The target was Csm2, a Cms protein from Clostridia and a subunit of type III CRISPR interference complexes. The sequence used may cover just one domain of it.

Target sequence: MKTEDYVGKAERLMEYLSEVITTSKIRDLLSQVNELYNDIILESGETLDKKYVEAIRHLKVRMIYDAGRDRQDRLTRDERRNPKLRDGKLRYFFNETGLLDMVNDIGNSRQKFLEYCRYFEALVAYHKFYGGK

The starting design was a minibinder of 86 residues: MSENEKKIKAAKEFIKEVEDTLKNKKEATPKKFFQIKDRMQEALPQSVANLSAPLFQNIATSSPEELFELMLKGLKEVLEKLEAEN

Backbone model:
């Protein structure tokens, strides 16, 4: 994904996704990546050390775990009737944004990790902008 | 013009752009914020690396205006450091 396209994508997606994910959940997801971001942004090499690769893998596992926990037990009656929410709000959010696919594609690439962070940062900014609760 | 002088000029131009944005609050949007942030990273990569972490840390809790204010503070700190190196 081109760097310039990610802001427009975040704008379009969060116009409808801001209702799907809560402020509490988006802050929780951000906190999981924040410490890693602070360390990696200061690195000079483009190939990440094994400790960072393992941390990114753990991030992916945590995203999958959270989506599995979020499936149906938090849906209202009206939301349960919505086929887009069949597997839960967080799974829907990840499917629409492509965040889980991006995390899978990072490998040991500092550049791809930072691209993921910039895109996530834009999603969070538009969540706030559109009044997400 | 020396490399340091080019960096100082760029930092001053970004400061003015952020200040102008804050004076016209309708322009303080996420789109404008990321446009400036990406241009800063391209023009001043080593100088703004430490600026990016506070912006990332505050992205979920701050309005666009608050983020621009934080960006302005960081840019002024970058400029001060660059000028001290002259």
């Amino acid at each position: 994904m081109k760097t310039e396209d990610y802001v427009g994508k975040a704008e379009r997606l969060m116009e409808y996704l801001s209702e799907v994910i809560t402020t509490s959940k988006i802050r929780d997801l951000l906190s999981q990546v924040n410490e890693l971001y602070n360390d990696i942004i200061l690195e000079s090499g483009e190939t990440l050390d094994k400790k960072y690769v393992e941390a990114i893998r753990h991030l992916k596992v945590r995203m999958i775990y959270d989506a599995g926990r979020d499936r149906q037990d938090r849906l209202t009656r009206d939301e349960r009737r919505n086929p887009k929410l069949r597997d839960g709000k967080l799974r829907y959010f990840f499917n629409e944004t492509g965040l889980l696919d991006m995390v899978n594609d990072i490998g040991n690439s500092r550049q791809k990790f930072l691209e993921y962070c910039r895109y996530f940062e834009a999603l969070v900014a538009y969540h706030k902008f559109y009044g997400g609760k | 013009m020396s490399e340091n002088e080019k960096k100082i000029k760029a930092a001053k131009e970004f400061i003015k752009e952020v200040e102008d944005t804050l004076k016209n609050k309708k322009e303080a949007t996420p789109k404008k914020f990321f446009q400036i942030k990406d241009r800063m990273q391209e023009a001043l990569p080593q100088s703004v690396a430490n600026l990016s972490a506070p912006l990332f840390q505050n992205i979920a809790t701050s309005s666009p205006e608050e983020l621009f204010e934080l960006m302005l503070k960081g840019l002024k700190e970058v400029l001060e450091k660059l000028e001290a190196e002259n």

The site was mostly helical, and included the target's Tyr6 and Val7, a stretch from Arg27 to Ser44, and another from Cys117 to Phe129. All structures and outcomes here came from computational prediction, and real binding may differ.

On the binder's second helix, Pro30, Lys31 and Phe34 lay against the target, while Lys37 formed a salt bridge with target Glu121 and Asp38 a hydrogen bond with target Tyr6. The binder's third helix contributed Phe56 and Ile59, and Thr61 in the following loop met target Arg27. Each variant carried a pair of mutations in the binder and was compared with the current lead, initially this starting design.

The first variant combined Phe34Tyr and Gln57Glu. Phe34 had rested against the target's Val7, Glu121, Ala122 and Ala125, while Gln57 only grazed target Asn34. Under these mutations, predicted binding was far worse. Glu57 remained peripheral, but Tyr34 lost target Ala125, and binder Ile59 slipped off target Leu30. The added hydroxyl may have been awkward in this largely nonpolar spot.

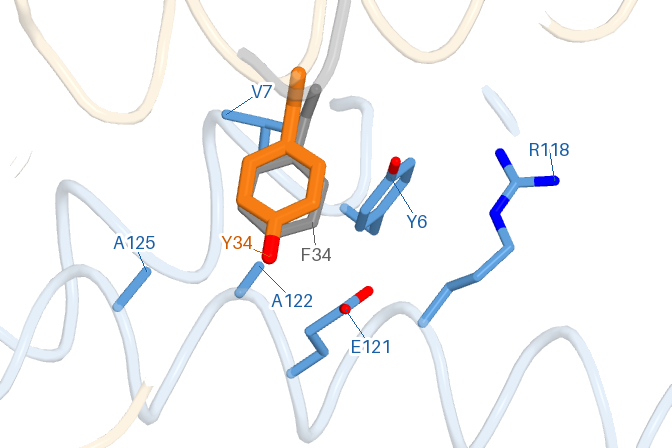
This close-up shows Phe34Tyr near target Val7, Glu121, Ala122 and Ala125, with the old side chain gray, the new one orange and target residues blue. Each close-up shows one of several predicted models, with close polar atoms joined by dashes; the text counts only contacts that most of the models share.

Next came Pro30Trp with Leu55Lys. Pro30 had sat against the target's Ala125, Tyr126 and Phe129, and Leu55 had brushed its Glu121. The pair was expected to weaken binding greatly. Trp30 kept the proline's partners, but Lys55 made no lasting contact, and binder Lys31 lost its backbone hydrogen bond to target Tyr126. Either the bulky indole or the loss of leucine could have been responsible.

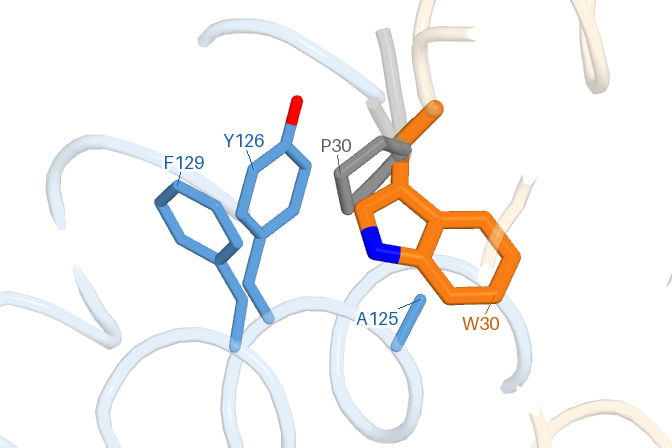
Pro30Trp is shown beside target Ala125, Tyr126 and Phe129.

Ser52Phe and Ile59Phe added two aromatic rings. Ser52 had skimmed the target's Tyr37 and Ile41, whereas Ile59 nestled among its Leu30, Glu121, Val124 and Ala125. Binding-wise, the variant was predicted to be badly impaired. Phe52 found no stable partner, and Phe59 gave up Leu30 and Ala125. A flat ring probably fitted this hollow less well than a branched aliphatic chain.

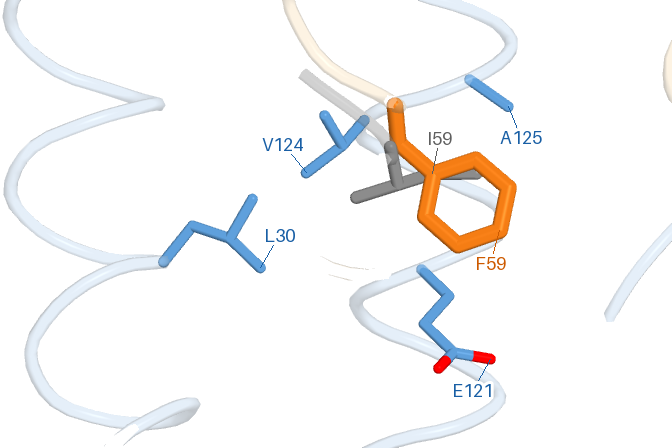
Ile59Phe appears with target Leu30, Glu121, Val124 and Ala125.

Ala49Met and Leu55Arg changed the fringe of the interface, where Ala49 lightly touched target Ile41 and Leu42, and Leu55 lightly touched target Glu121. When assessed, this binder underperformed the current lead in predicted binding. Met49 made no persistent contact, and Arg55 formed no salt bridge with Glu121. Binder Ile59 again left target Leu30, suggesting that the third helix had settled differently.

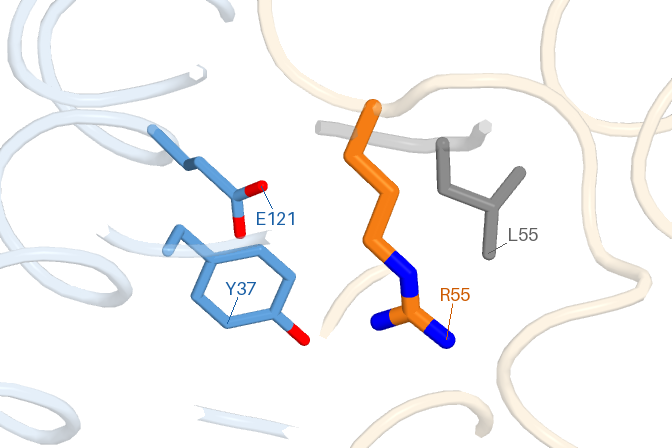
Leu55Arg is drawn with target Tyr37 and Glu121.

Leu55His was then paired with Thr61Gln, which replaced the threonine lying against target Arg27. The prediction: a much worse binder. Gln61 still met Arg27, and His55 had no regular partner. Binder Phe56 lost the target's Tyr37 and Cys117, and Ile59 lost its Leu30. Leu55 may have helped position these neighbors despite its own marginal contact, though it was never changed alone.

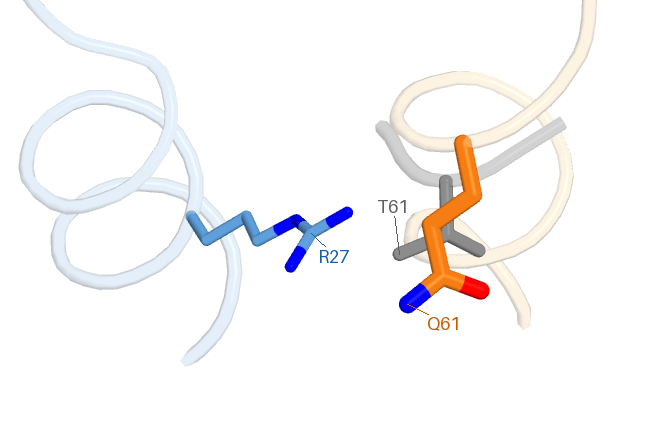
Thr61Gln is shown next to target Arg27.

Phe34Leu and Ala49Ser replaced the ring beside target Ala122 and Ala125 and the methyl group near target Ile41. Under this pair, modelled binding was far poorer. Ser49 drifted out of contact, and Leu34 held on to the target's Val7 and Ala122 but not Glu121 or Ala125. Leucine was hydrophobic, but apparently too small to span the patch.

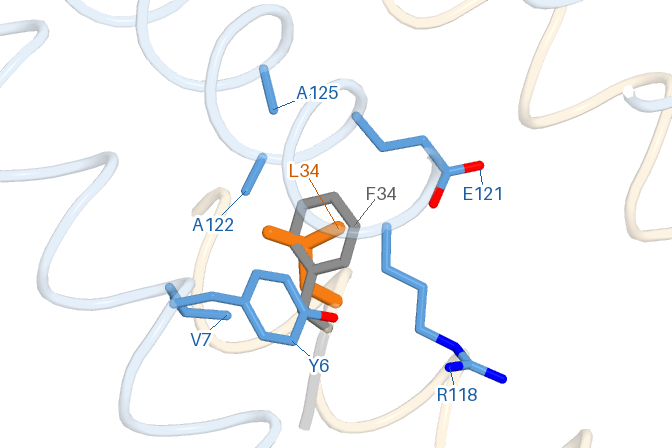
Phe34Leu is seen among target Tyr6, Val7, Glu121, Ala122 and Ala125.

Phe34Leu appeared again with Gln57Tyr, at the position that grazed target Asn34. This combination was expected to weaken binding sharply. Tyr57 made no dependable contact, and Leu34 reached target Glu121 this time but still missed Ala125. Binder Asp38 gained a salt bridge to target Arg118, evidently without compensating. A similar result with different companion mutations pointed toward the loss of Phe34.

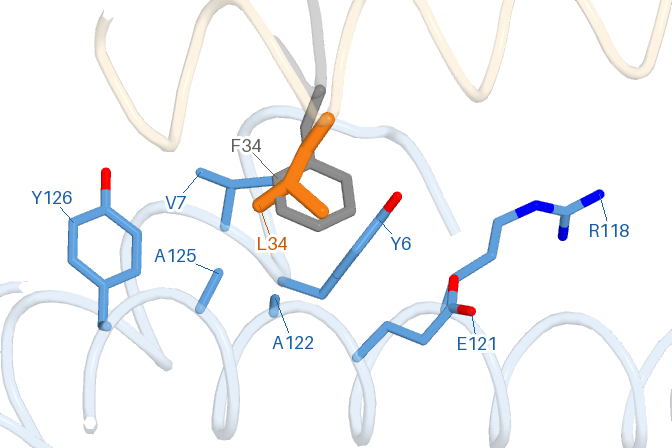
Phe34Leu is shown with target Val7, Arg118, Glu121, Ala122, Ala125 and Tyr126.

Ile59Thr and Ala60Met altered adjacent residues. Ile59 had filled the space between target Leu30 and Val124, and Ala60 hovered near the target's Arg27, Leu30, Val124 and Lys128. In predicted binding, the variant was impaired. Thr59 lost Leu30, while Met60 settled against the target's Ile26, Leu30 and Val124. The methionine's extra reach seemingly did not make up for a smaller, more polar residue at 59.

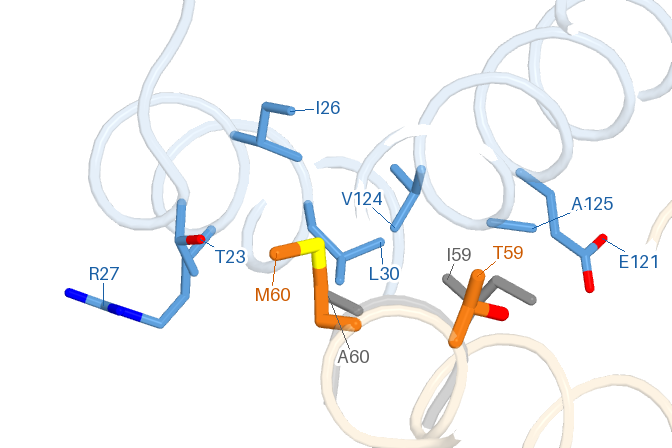
Ile59Thr and Ala60Met appear with target Ile26, Arg27, Leu30, Val124 and Ala125.

Pro30Tyr and Pro45Gly removed two prolines, one against the target's Ala125, Tyr126 and Phe129, the other in a loop without steady contact. On assessment, the binder outperformed the current lead in predicted binding and took its place, so both mutations were carried forward. Tyr30 kept the same partners, and Gly45 stayed clear of the target. Binder Asp38 gained a hydrogen bond to target Thr3, Gln46 gained one to the backbone of target Glu43, and Ala49 closed on target Ile41, although Lys31 lost its bond to target Tyr126.

Tyrosine may have suited the aromatic patch, but the tryptophan variant had fared badly, so a ring alone was no guarantee. Glycine's flexibility may equally have let the start of the third helix approach the target.

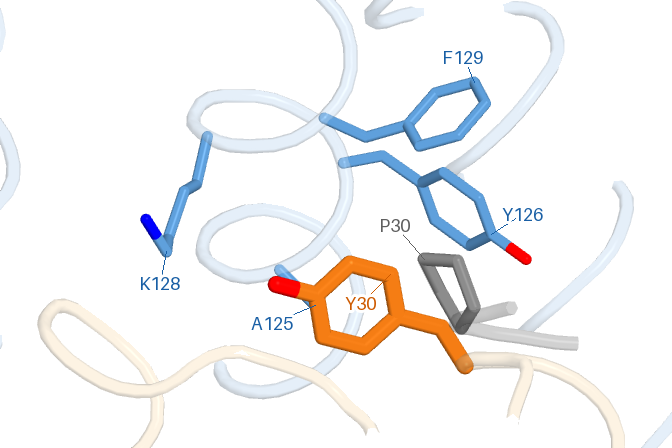
Pro30Tyr is drawn beside target Ala125, Tyr126, Lys128 and Phe129.

Pro54Ile and Ser63Asp followed. Pro54 had no consistent contact, and Ser63 just reached target Lys128. The computed verdict: a better binder, which became the current lead with both mutations retained. Asp63 formed a salt bridge with Lys128, plausibly turning a glancing contact into a useful attraction. Ile54 stayed off the target, but replacing a proline may have steadied the third helix, so the credit could not be divided.

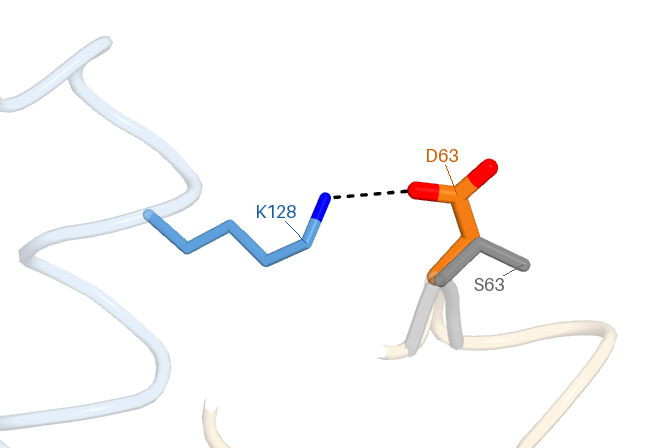
Ser63Asp is shown with target Lys128.

Tyr30Gly removed the ring lying on target Ala125, Tyr126 and Phe129, while Leu55Arg again replaced the leucine near target Glu121. Under these mutations, predicted binding was much worse. The binder could not be placed reliably on the target, leaving no contacts to interpret. Glycine offered no packing surface and tends to loosen helices, and Arg55 had already featured in a weaker variant.

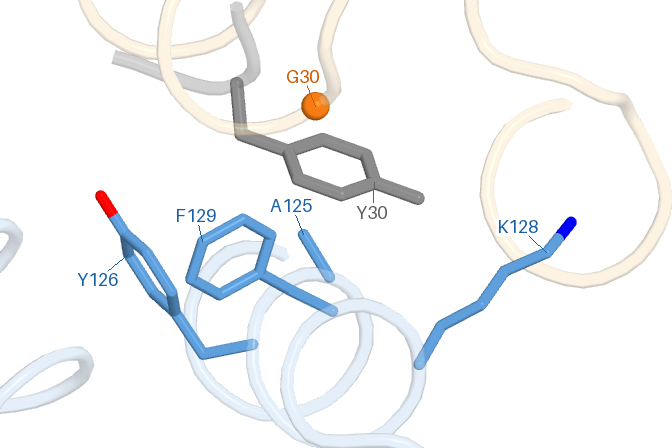
Tyr30Gly is pictured with target Ala125, Tyr126, Lys128 and Phe129.

Tyr30Met changed that same ring, together with Phe56Trp. Phe56 had lain among the target's Leu30, Val33, Asn34, Tyr37, Cys117 and Glu121. These mutations were expected to weaken binding severely. Trp56 kept those partners and added a hydrogen bond to Asn34, but Met30 lost target Phe129, and binder Ile59 lost target Leu30. The larger indole may have crowded its pocket while methionine left the aromatic patch partly uncovered.

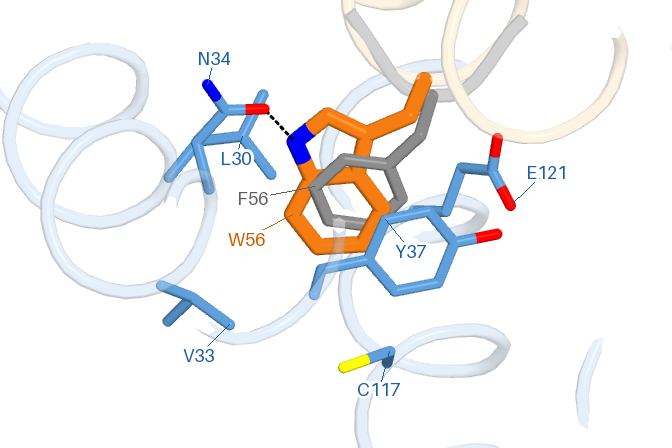
Phe56Trp is seen among target Leu30, Val33, Asn34, Tyr37, Cys117 and Glu121.

Asn50Asp and Ala53Ile concerned residues with only faint contacts, Asn50 to target Leu42 and Ala53 to target Tyr37, Asn38 and Ile41. Binding-wise, the variant was predicted to be essentially unchanged, and the current lead stayed. Asp50 remained marginal, while Ile53 pressed against the target's Asn38, Ile41 and Leu42 and binder Ala49 lost Ile41. Target Arg118 gained a salt bridge with binder Asp38 but also came near the like-charged binder Lys37. Gains and losses may have cancelled.

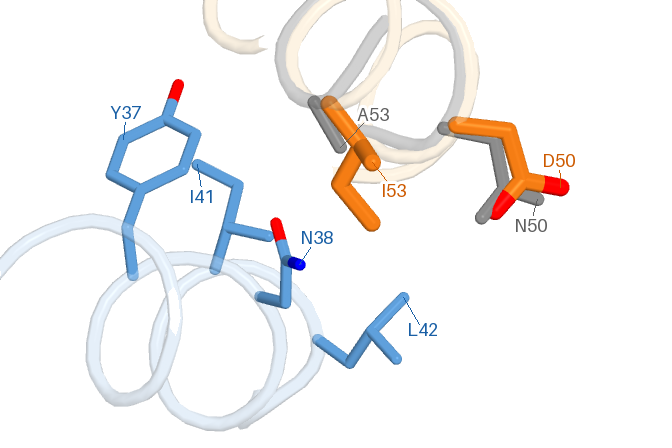
Ala53Ile and Asn50Asp appear with target Tyr37, Asn38, Ile41 and Leu42.

Tyr30Gln and Phe34Asp replaced both rings flanking target Ala125 with polar groups. Once assessed, the binder fell far short of the current lead in predicted binding. No trustworthy bound arrangement emerged. The pair probably stripped away essential hydrophobic surface, and Asp34 would have brought a negative charge close to target Glu121.

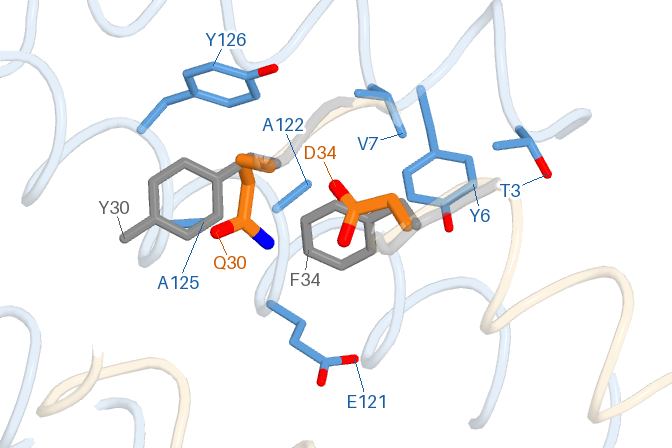
Phe34Asp and Tyr30Gln are laid onto the earlier design's pose, near target Val7, Glu121, Ala122, Ala125 and Tyr126.

Phe34Tyr returned, now with Ser62Lys. Phe34 still covered the patch from target Val7 to Ala125, and Ser62 skirted target Lys128. The modelled result: a worse binder. Lys62 stayed marginal beside a like charge. Tyr34 made hydrogen bonds to target Glu121 and the backbone of Ala122, yet once more lost Ala125, while binder Lys31, Phe56 and Ile59 each shed packing. Satisfying the hydroxyl seemed to come at the expense of the surrounding fit.

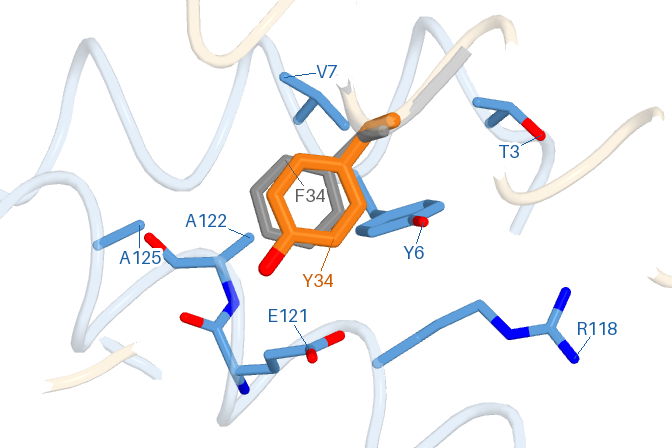
Phe34Tyr is shown with target Tyr6, Val7, Glu121, Ala122 and Ala125.

Phe34Met and Phe56Tyr changed the phenylalanines on either side of target Glu121. Under this combination, computed binding was far weaker. Met34 retained only target Val7 and Ala122, Tyr56 lost target Val33, and binder Tyr30 lost target Tyr126. A flexible chain probably could not stand in for the first ring, and a hydroxyl may have been unwelcome on the second.

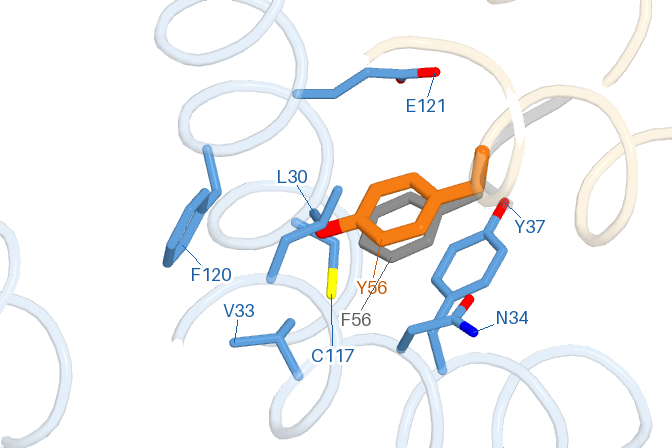
Phe56Tyr is drawn among target Leu30, Val33, Asn34, Tyr37, Cys117 and Glu121.

Phe34Asp with Phe56Tyr replaced the same two rings around target Glu121. This was expected to weaken binding drastically. As in the earlier Asp34 variant, the binder found no convincing position on the target. That was consistent with a carboxylate being ill suited to a nonpolar patch next to a glutamate, though Tyr56 may have contributed.

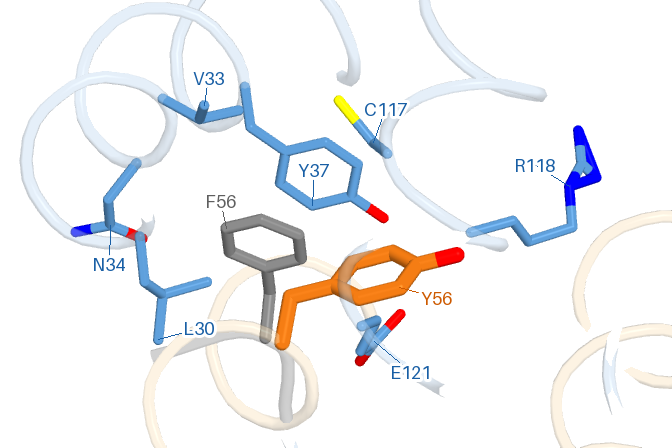
Phe56Tyr is laid onto the earlier design's pose, with target Leu30, Val33, Asn34, Tyr37, Cys117 and Glu121.

Phe56His was combined with Ala60Leu. Phe56 had filled the pocket lined by target Leu30, Val33 and Cys117, and Ala60 by now rested on target Arg27, hydrogen bonding to it through the backbone. Binding-wise, the variant was predicted to be impaired. His56 formed hydrogen bonds to target Asn34 and Glu121 but lost Leu30, Val33 and Cys117. Leu60 reached target Leu30 and Val124 but lost the backbone bond, and binder Asp63 lost its salt bridge. The new polar contacts apparently did not repay these losses.

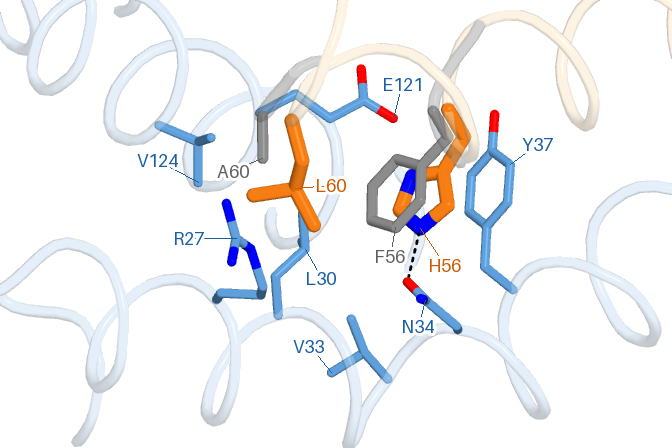
Phe56His and Ala60Leu appear with target Arg27, Leu30, Val33, Asn34, Tyr37, Glu121 and Val124.

The best design overall carried Pro30Tyr, Pro45Gly, Pro54Ile and Ser63Asp. It was predicted to bind far better than the start, through a confidently modelled interface.

Final sequence: MSENEKKIKAAKEFIKEVEDTLKNKKEATYKKFFQIKDRMQEALGQSVANLSAILFQNIATSDPEELFELMLKGLKEVLEKLEAEN

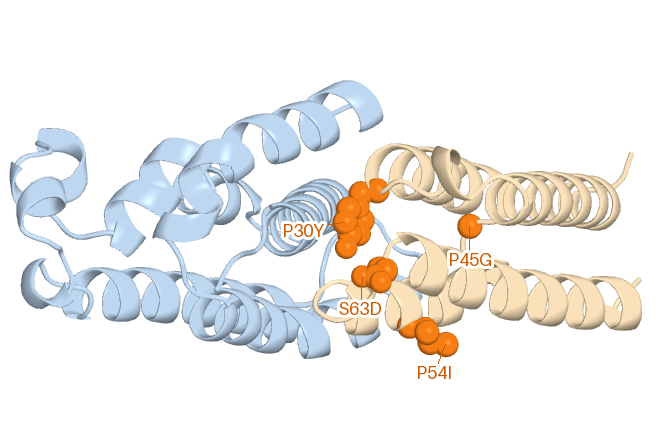
The whole final complex is shown with the target pale blue, the binder pale orange and the side chains that differ from the start as orange spheres.

The predictions favored a closely fitted hydrophobic core around the target's Glu121 and Ala125. They preferred phenylalanine at binder position 34, spanning target Val7 to Ala125, phenylalanine at 56, reaching target Leu30, Val33 and Cys117, and isoleucine at 59, touching target Leu30 and Val124. Tyrosine at 30 covered target Tyr126 and Phe129. Around this core, the favored design paired binder Lys37 with target Glu121 and Asp63 with target Lys128, with hydrogen bonds from Asp38, Gln46 and the Ala60 backbone. It also had glycine at 45 and isoleucine at 54 in place of prolines.

Although no mutation was tested alone, the predictions argued against enlarging, shrinking or adding polarity to the residues at 34, 56 and 59, and against replacing Leu55 with a basic or polar residue. Extra hydrogen bonds did not rescue variants that disturbed the core, and Ile59 losing target Leu30 was a recurring sign of weaker predicted binding.